# Side-chain swaps in a minibinder against a TraR/DksA family regulator

The target is a TraR/DksA family transcriptional regulator from Thermomonospora, possibly a single domain of the full protein. Its site is a mostly helical surface, with aliphatic side chains flanked by charged ones.

Target sequence: MATDAPGRLSSVQLQALRERIEADLSWRAIRLDQLVTRLREDPLSGTERPGLLAEVIAAETHLAELRRALERIGEGDFGRCERCGDPIGYALLKLRPLTSRCATCR

Starting binder, 91 residues: GTEEERRRVRREERITFGVTRQALRRLRRRIRDFLRRRRERRRRGPPPDPAATAAADAAEARAILRLARIIAREIPIATAELTRKRRALAQ

This is the structural model for those sequences.
Amino acid sequence: MATDAPGRLSSVQLQALRERIEADLSWRAIRLDQLVTRLREDPLSGTERPGLLAEVIAAETHLAELRRALERIGEGDFGRCERCGDPIGYALLKLRPLTSRCATCR
Amino acid sequence: GTEEERRRVRREERITFGVTRQALRRLRRRIRDFLRRRRERRRRGPPPDPAATAAADAAEARAILRLARIIAREIPIATAELTRKRRALAQ
């Protein structure tokens, strides 16, 4: 496909990003399970439970972002700014696949 | 010494309460956003792929429930540990 419409992802580009997001989702789901397991261990040192809980919440938040990106791919909305609808370029998405807003709407 | 331990426990308490508030705010926001997106989809009519939409909604609901269970279990445990430590230091 020689035409990269301004800001639109080609089917090859979209599939590559999808595969990266799916791989990251798999790895981070394992990470979350490990963190939850550590949170439940007894004995934790008494000083580390609040920090570990914060890590669990942050990890769950990141996992939710990955799931939303896959939902947007399935809905046909991936790569568009959630605020204005303008396309987000492949170069930016290649660096940061979870970008949901264009530079103007950040 | 004992005063150093008391300061450490107070700091841990502040962290635990801060994390608790943050976690509850995040959970509330995710539920609100989830319900809002479902309402917006209903207004637009049937989705292009109903089975994929239902699967995505089920996955998000499960994720929300997992987060809620983590919060419901872990916050009381951390709070009870802090209470125990404070009582031990007060002797």

In the starting complex, binder helix 1 runs along target T47, P50, L53, A54, I57, E60 and T61. Binder helix 2 meets target L39, G46, R49 and V56. Each variant adds one swap to the incumbent, the best design so far. All structures and binding outcomes here are computed, and none is measured.

## 1. I70L

Binder I70, in helix 2, packs against target V56. I70L vs. the incumbent: predicted weaker.

The leucine only grazes target V36, L39 and V56, and binder E81 stops packing on target R49. Leucine is as large as isoleucine but branches farther from the backbone, so shape probably matters here. I70 stays.

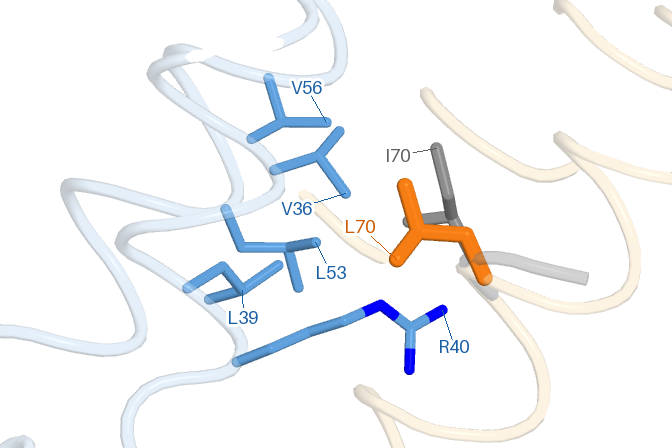
I70L near target V36, L39 and V56, with the old side chain gray, the new one orange and target residues blue. Dashes in these pictures mark polar contacts in a single prediction; the description keeps to bonds found in a majority of the models.

## 2. L67K

Binder L67, in helix 2, lightly touches target I57 and E60. Carrying L67K, the binder is predicted to interact far more weakly than the incumbent does.

The variant has no reliable docked position. Lysine might seem a good partner for target E60, but a charge may be poorly tolerated beside the nonpolar I57, or may disturb the binder's own packing. L67 stays.

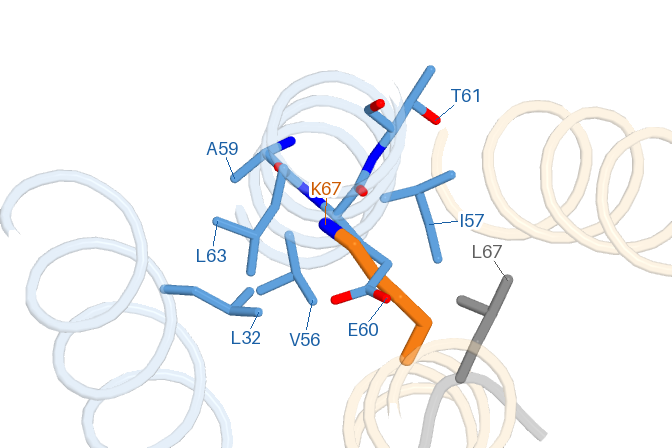
L67K laid onto the earlier design's pose, near target V56, I57 and E60.

## 3. R73F

Binder R73, in helix 2, sits close to the like charge of target R40. For the R73F variant, the interface is predicted to bind about as well as before.

The phenylalanine makes no lasting contact. Binder R37 gains a salt bridge to target E71 and binder R30 moves clear of target R67, but binder R69 approaches target R40 and binder A23 loses target I57. These changes may cancel, and the swap is not kept.

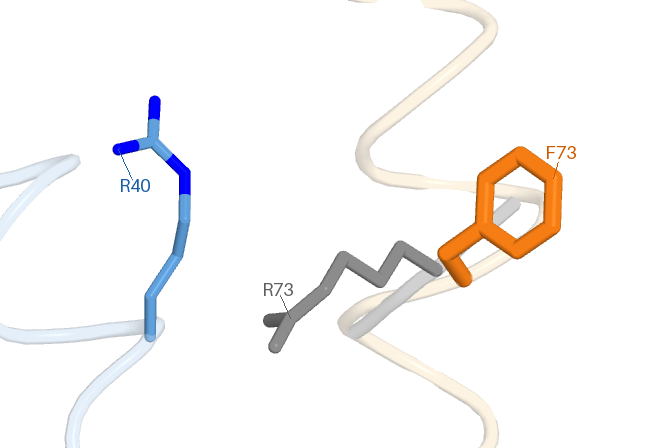
R73F beside target R40.

## 4. I70M

This swap returns to binder I70, which rests on target V56. All told, the I70M variant is predicted to bind more weakly.

Methionine still packs on V56, while binder E81 again loses its packing on target R49. With two hydrophobic replacements falling short, isoleucine's compact, beta-branched shape seems to be what suits this spot. I70 stays.

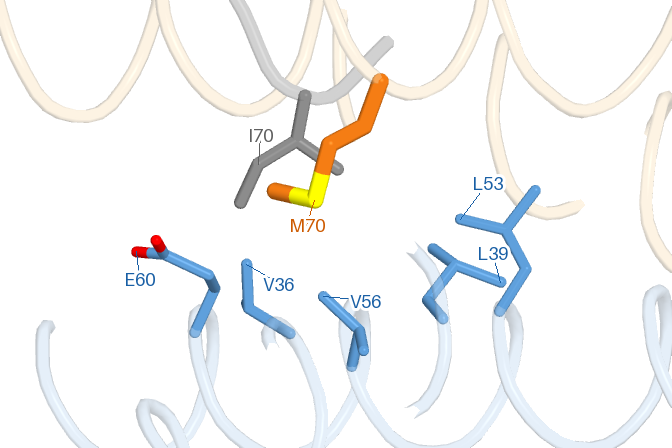
I70M near target V36, L39, L53 and V56.

## 5. R66V

Binder R66, in helix 2, lies near another positive charge, target R67. Note: R66V is expected to weaken the complex.

Valine removes that pairing but makes no consistent contact of its own. The contacts do not explain the loss, though valine's modest helix propensity could contribute. R66 stays.

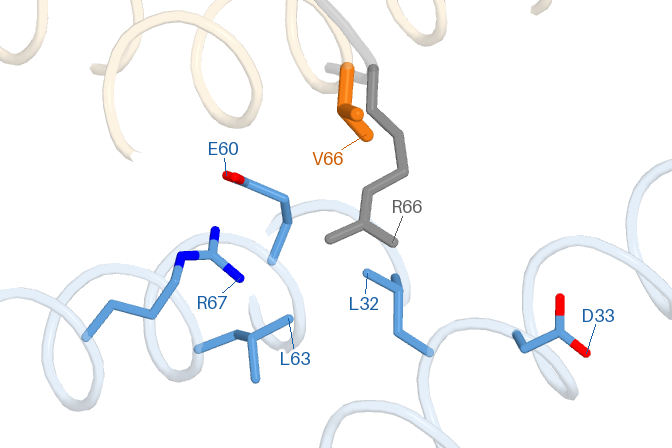
R66V with target L32, D33, E60 and R67.

## 6. R8Q

Binder R8, early in helix 1, packs on T47 in a target loop. The binder with R8Q roughly matches the incumbent in predicted binding.

Glutamine gives up the contact, which suggests that it contributes little. The incumbent is unchanged.

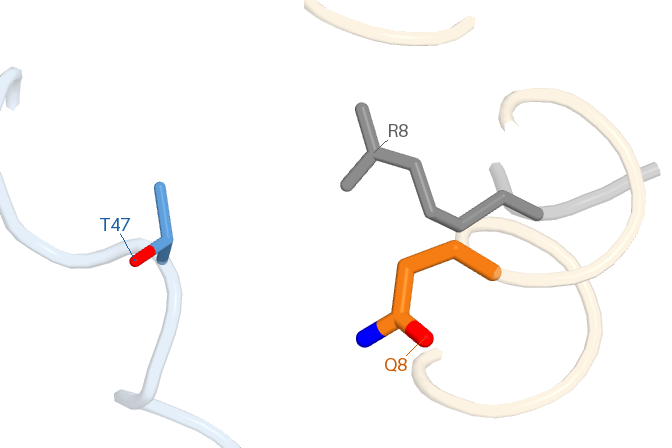
R8Q beside target T47.

## 7. L67E

Binder L67, brushing target I57 and E60, now takes a negative charge. L67E vs. the incumbent: predicted far weaker.

No dependable pose emerges. Repulsion from target E60 is possible, but lysine fares badly here too. The simpler inference is that this position needs a nonpolar side chain, so L67 stays.

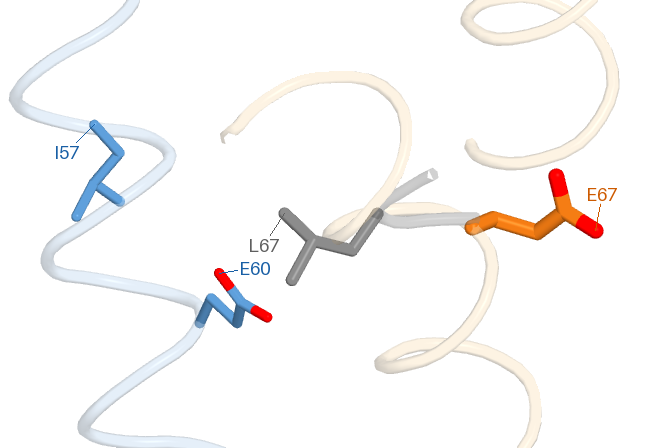
L67E near target I57 and E60.

## 8. A63V

Binder A63, in helix 2, makes glancing contact with target E60 and R67. Carrying A63V, the binder forms a far weaker predicted interaction than the incumbent.

Its placement on the target becomes uncertain. Valine's two methyl groups branch close to the backbone and may crowd a spot where alanine fits. The swap is dropped.

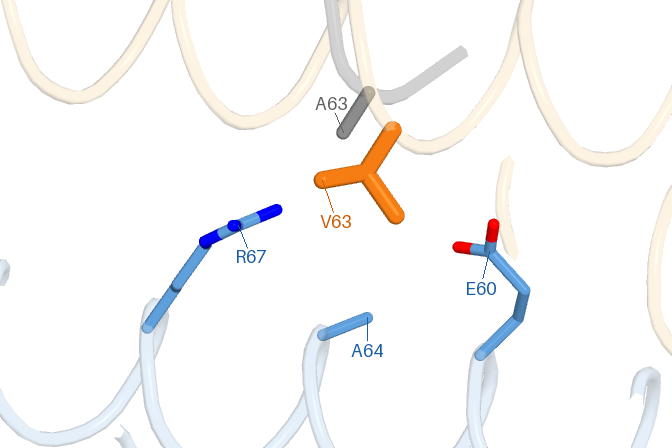
A63V near target E60, A64 and R67.

## 9. A63P

The same binder alanine, at the edge of target E60 and R67, becomes proline. For the A63P variant, the interface is predicted to bind better.

Proline touches those two residues just as lightly. Binder R30 and R66, however, no longer sit near the like charge of target R67, and binder E81 stops packing on target R49. Proline restricts the backbone in a way valine does not, and may shift the helix enough to ease repulsion. A63P joins the incumbent.

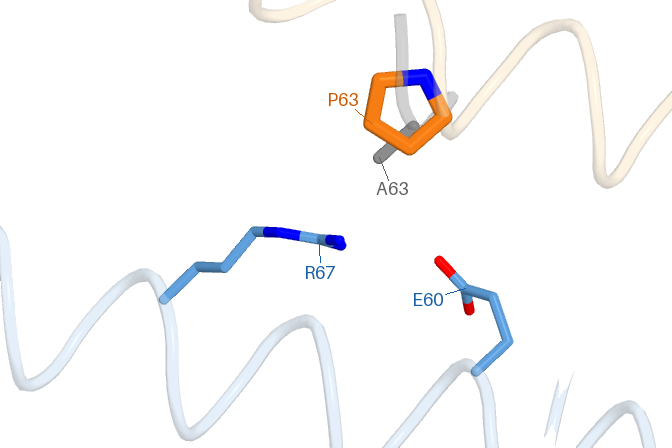
A63P near target E60 and R67.

## 10. E74D

Binder E74, in helix 2, packs on target L39 and L53 and forms a salt bridge with target R49. All told, the E74D variant is predicted to bind far more weakly.

The complex has no trustworthy pose. Aspartate keeps the charge but is one methylene shorter, so glutamate's reach is probably needed to pair with R49 while lying against the leucines. E74 stays.

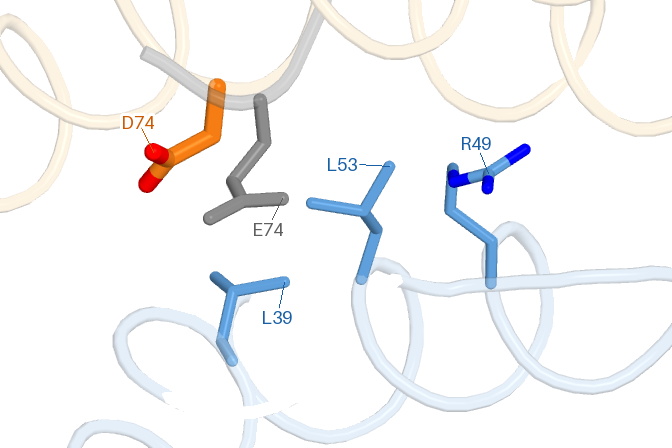
E74D among target L39, R49 and L53.

## 11. R73M

In the current incumbent, binder R73 is near the positive charge of target R49. Note: R73M is expected to weaken the complex greatly.

The variant cannot be placed with confidence, and the contacts do not say why. Phenylalanine, also uncharged, is tolerated here before A63P, so either the particular side chain or the changed background may matter. R73 stays.

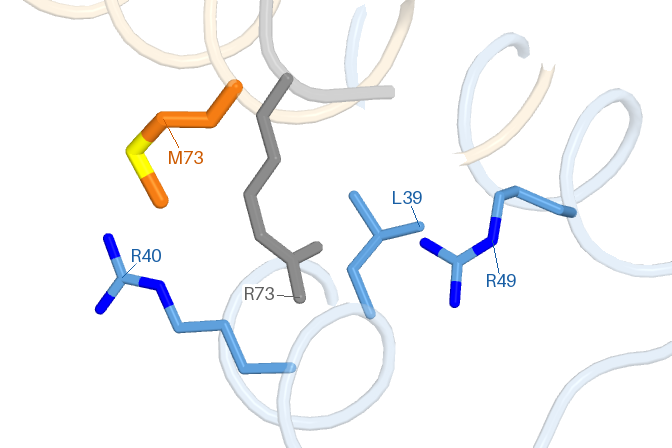
R73M with target L39, R40 and R49.

## 12. I77N

Binder I77, in helix 2, packs against target R49. The binder with I77N is predicted to underperform the incumbent by a wide margin.

No convincing docking remains. Arginine has a long aliphatic stem that isoleucine can cover, and the polar, less helix-friendly asparagine is probably a poor substitute. I77 stays.

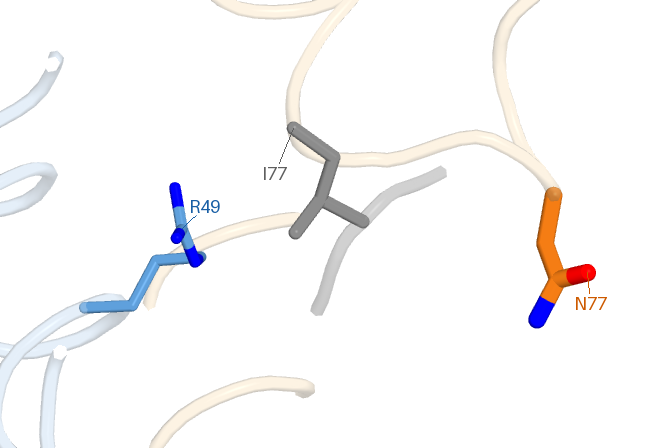
I77N laid onto the earlier design's pose, beside target R49.

## 13. T20L

Binder T20, in helix 1, has no persistent contact with the target. T20L vs. the incumbent: predicted stronger.

Leucine packs on target L53, and the surrounding interface adjusts. Binder T16 packs on target P50, binder R26 forms a salt bridge with target E60, and binder R73 hydrogen-bonds to the backbone of target R40. Binder Q22, L67 and I70 lose their packing on target I57, E60 and V56, respectively.

The gain likely comes from a longer nonpolar side chain reaching a hydrophobic surface that threonine misses. T20L is carried forward.

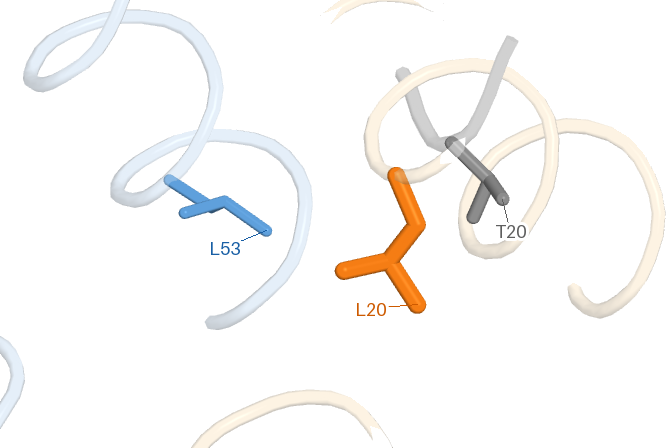
T20L beside target L53.

## 14. R26Y

Binder R26, in helix 1, forms a salt bridge with target E60, and both hydrogen-bonds to and packs on target T61. Carrying R26Y, the binder is predicted to interact more strongly than the incumbent does.

Tyrosine packs across target I57, E60 and T61, and binder E74 gains packing on target R49. The broad ring seems to be worth more than the polar contacts it replaces, perhaps because binder R30 can also pair with E60. R26Y is carried forward.

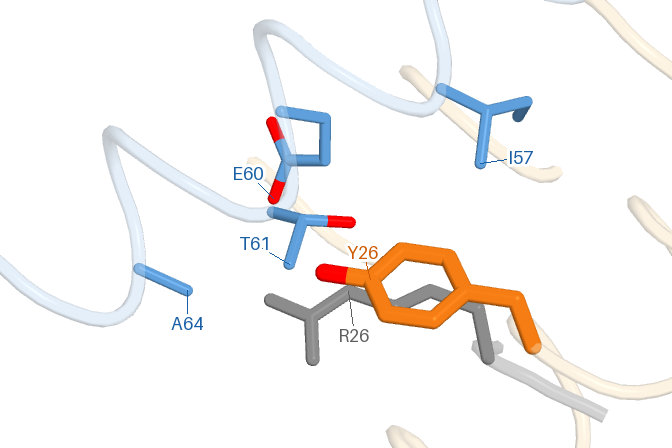
R26Y with target I57, E60, T61 and A64.

## 15. Q22F

Binder Q22, in helix 1, now holds no stable contact with the target. For the Q22F variant, predicted binding is about the same.

Phenylalanine packs on target I57, and binder Y26 gains a hydrogen bond to target T61. Binder A23 and Y26 already cover I57, so another ring may add little. The swap is not kept.

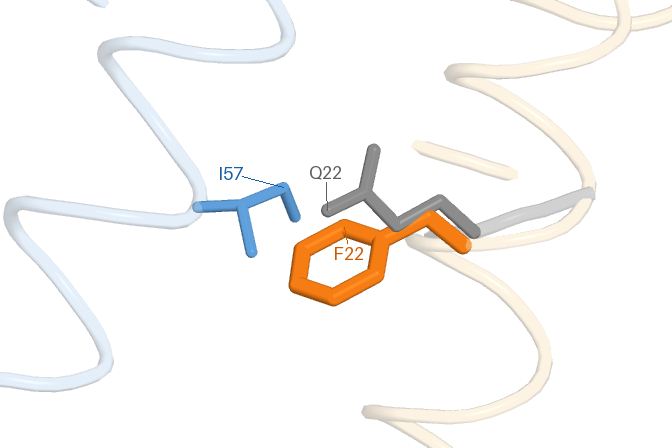
Q22F beside target I57.

## 16. R30K

Binder R30, in helix 1, forms a salt bridge with target E60. All told, the R30K variant is predicted to bind more weakly.

Lysine loses the bridge and only skims target A64. Binder Y26 loses its packing on E60 and binder E12 leaves target G46, although binder R66 and L67 gain packing on target L32 and I57. Arginine's longer reach and forked head probably engage E60 in a way lysine cannot. R30 stays.

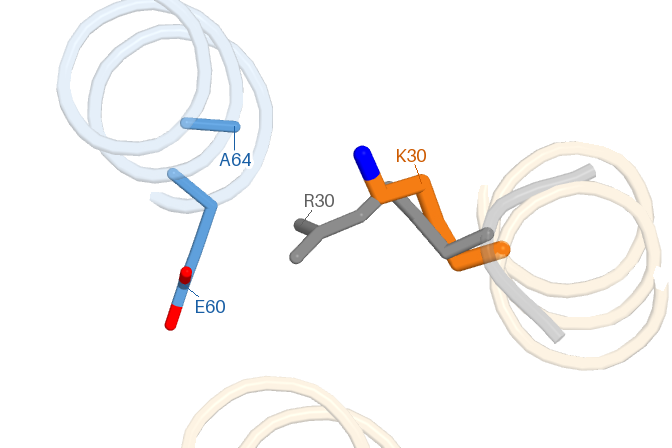
R30K near target E60 and A64.

## 17. R6E

Binder R6, near the start of helix 1, makes no sustained contact with the target. Note: R6E is expected to leave the strength of the complex essentially unchanged.

Glutamate is equally out of contact, which probably explains why reversing the charge matters so little. The swap is not kept.

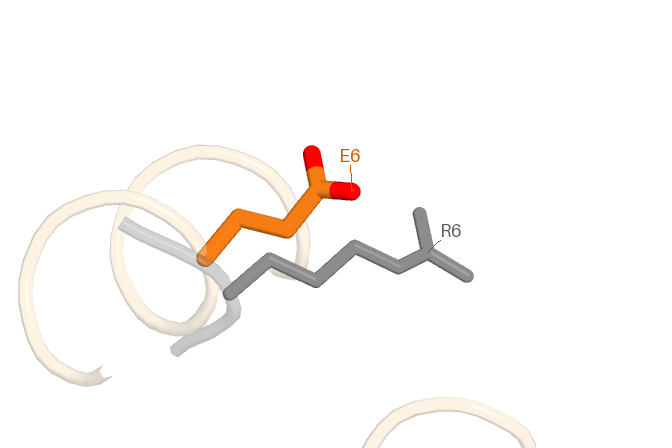
R6E, with no target residue close enough to draw.

## The best design

The best design carries A63P, T20L and R26Y. It is predicted to bind far better than the starting binder, with a confidently modelled interface.

Final sequence: GTEEERRRVRREERITFGVLRQALRYLRRRIRDFLRRRRERRRRGPPPDPAATAAADAAEARPILRLARIIAREIPIATAELTRKRRALAQ

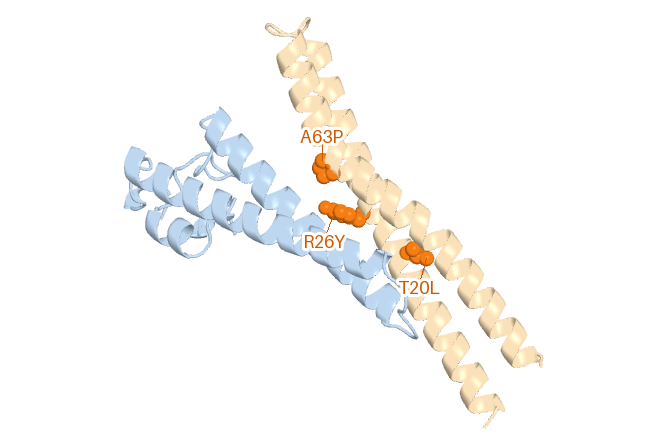
The whole final complex, with the target pale blue, the binder pale orange and the side chains that differ from the start as orange spheres.

## What this target wants

Along binder helix 1, the predictions favor nonpolar cover for target P50, L53, A54 and I57. Binder I15, T16, V19 and A23 supply it, together with leucine at 20 and a tyrosine at 26 that extends onto target E60 and T61. Arginine is preferred to lysine at binder position 30, where it pairs with target E60.

On helix 2, the predictions favor a full-length glutamate at 74 and a hydrophobic side chain at 77, both against target R49. Isoleucine is preferred at 70, which ends up on target V36, along with leucine at 67 and proline at 63. Binder R66 and R73 are worth keeping despite nearby positive charges: in the final model, R66 forms a salt bridge with target D33 and R73 hydrogen-bonds to the backbone of target R40.

The predictions argue against either charge at binder position 67, valine at 63 or 66, methionine at 73, aspartate at 74 and asparagine at 77. Even conservative swaps at 30 and 70 cost predicted binding, while those tried at 6, 8 and 22 make little difference.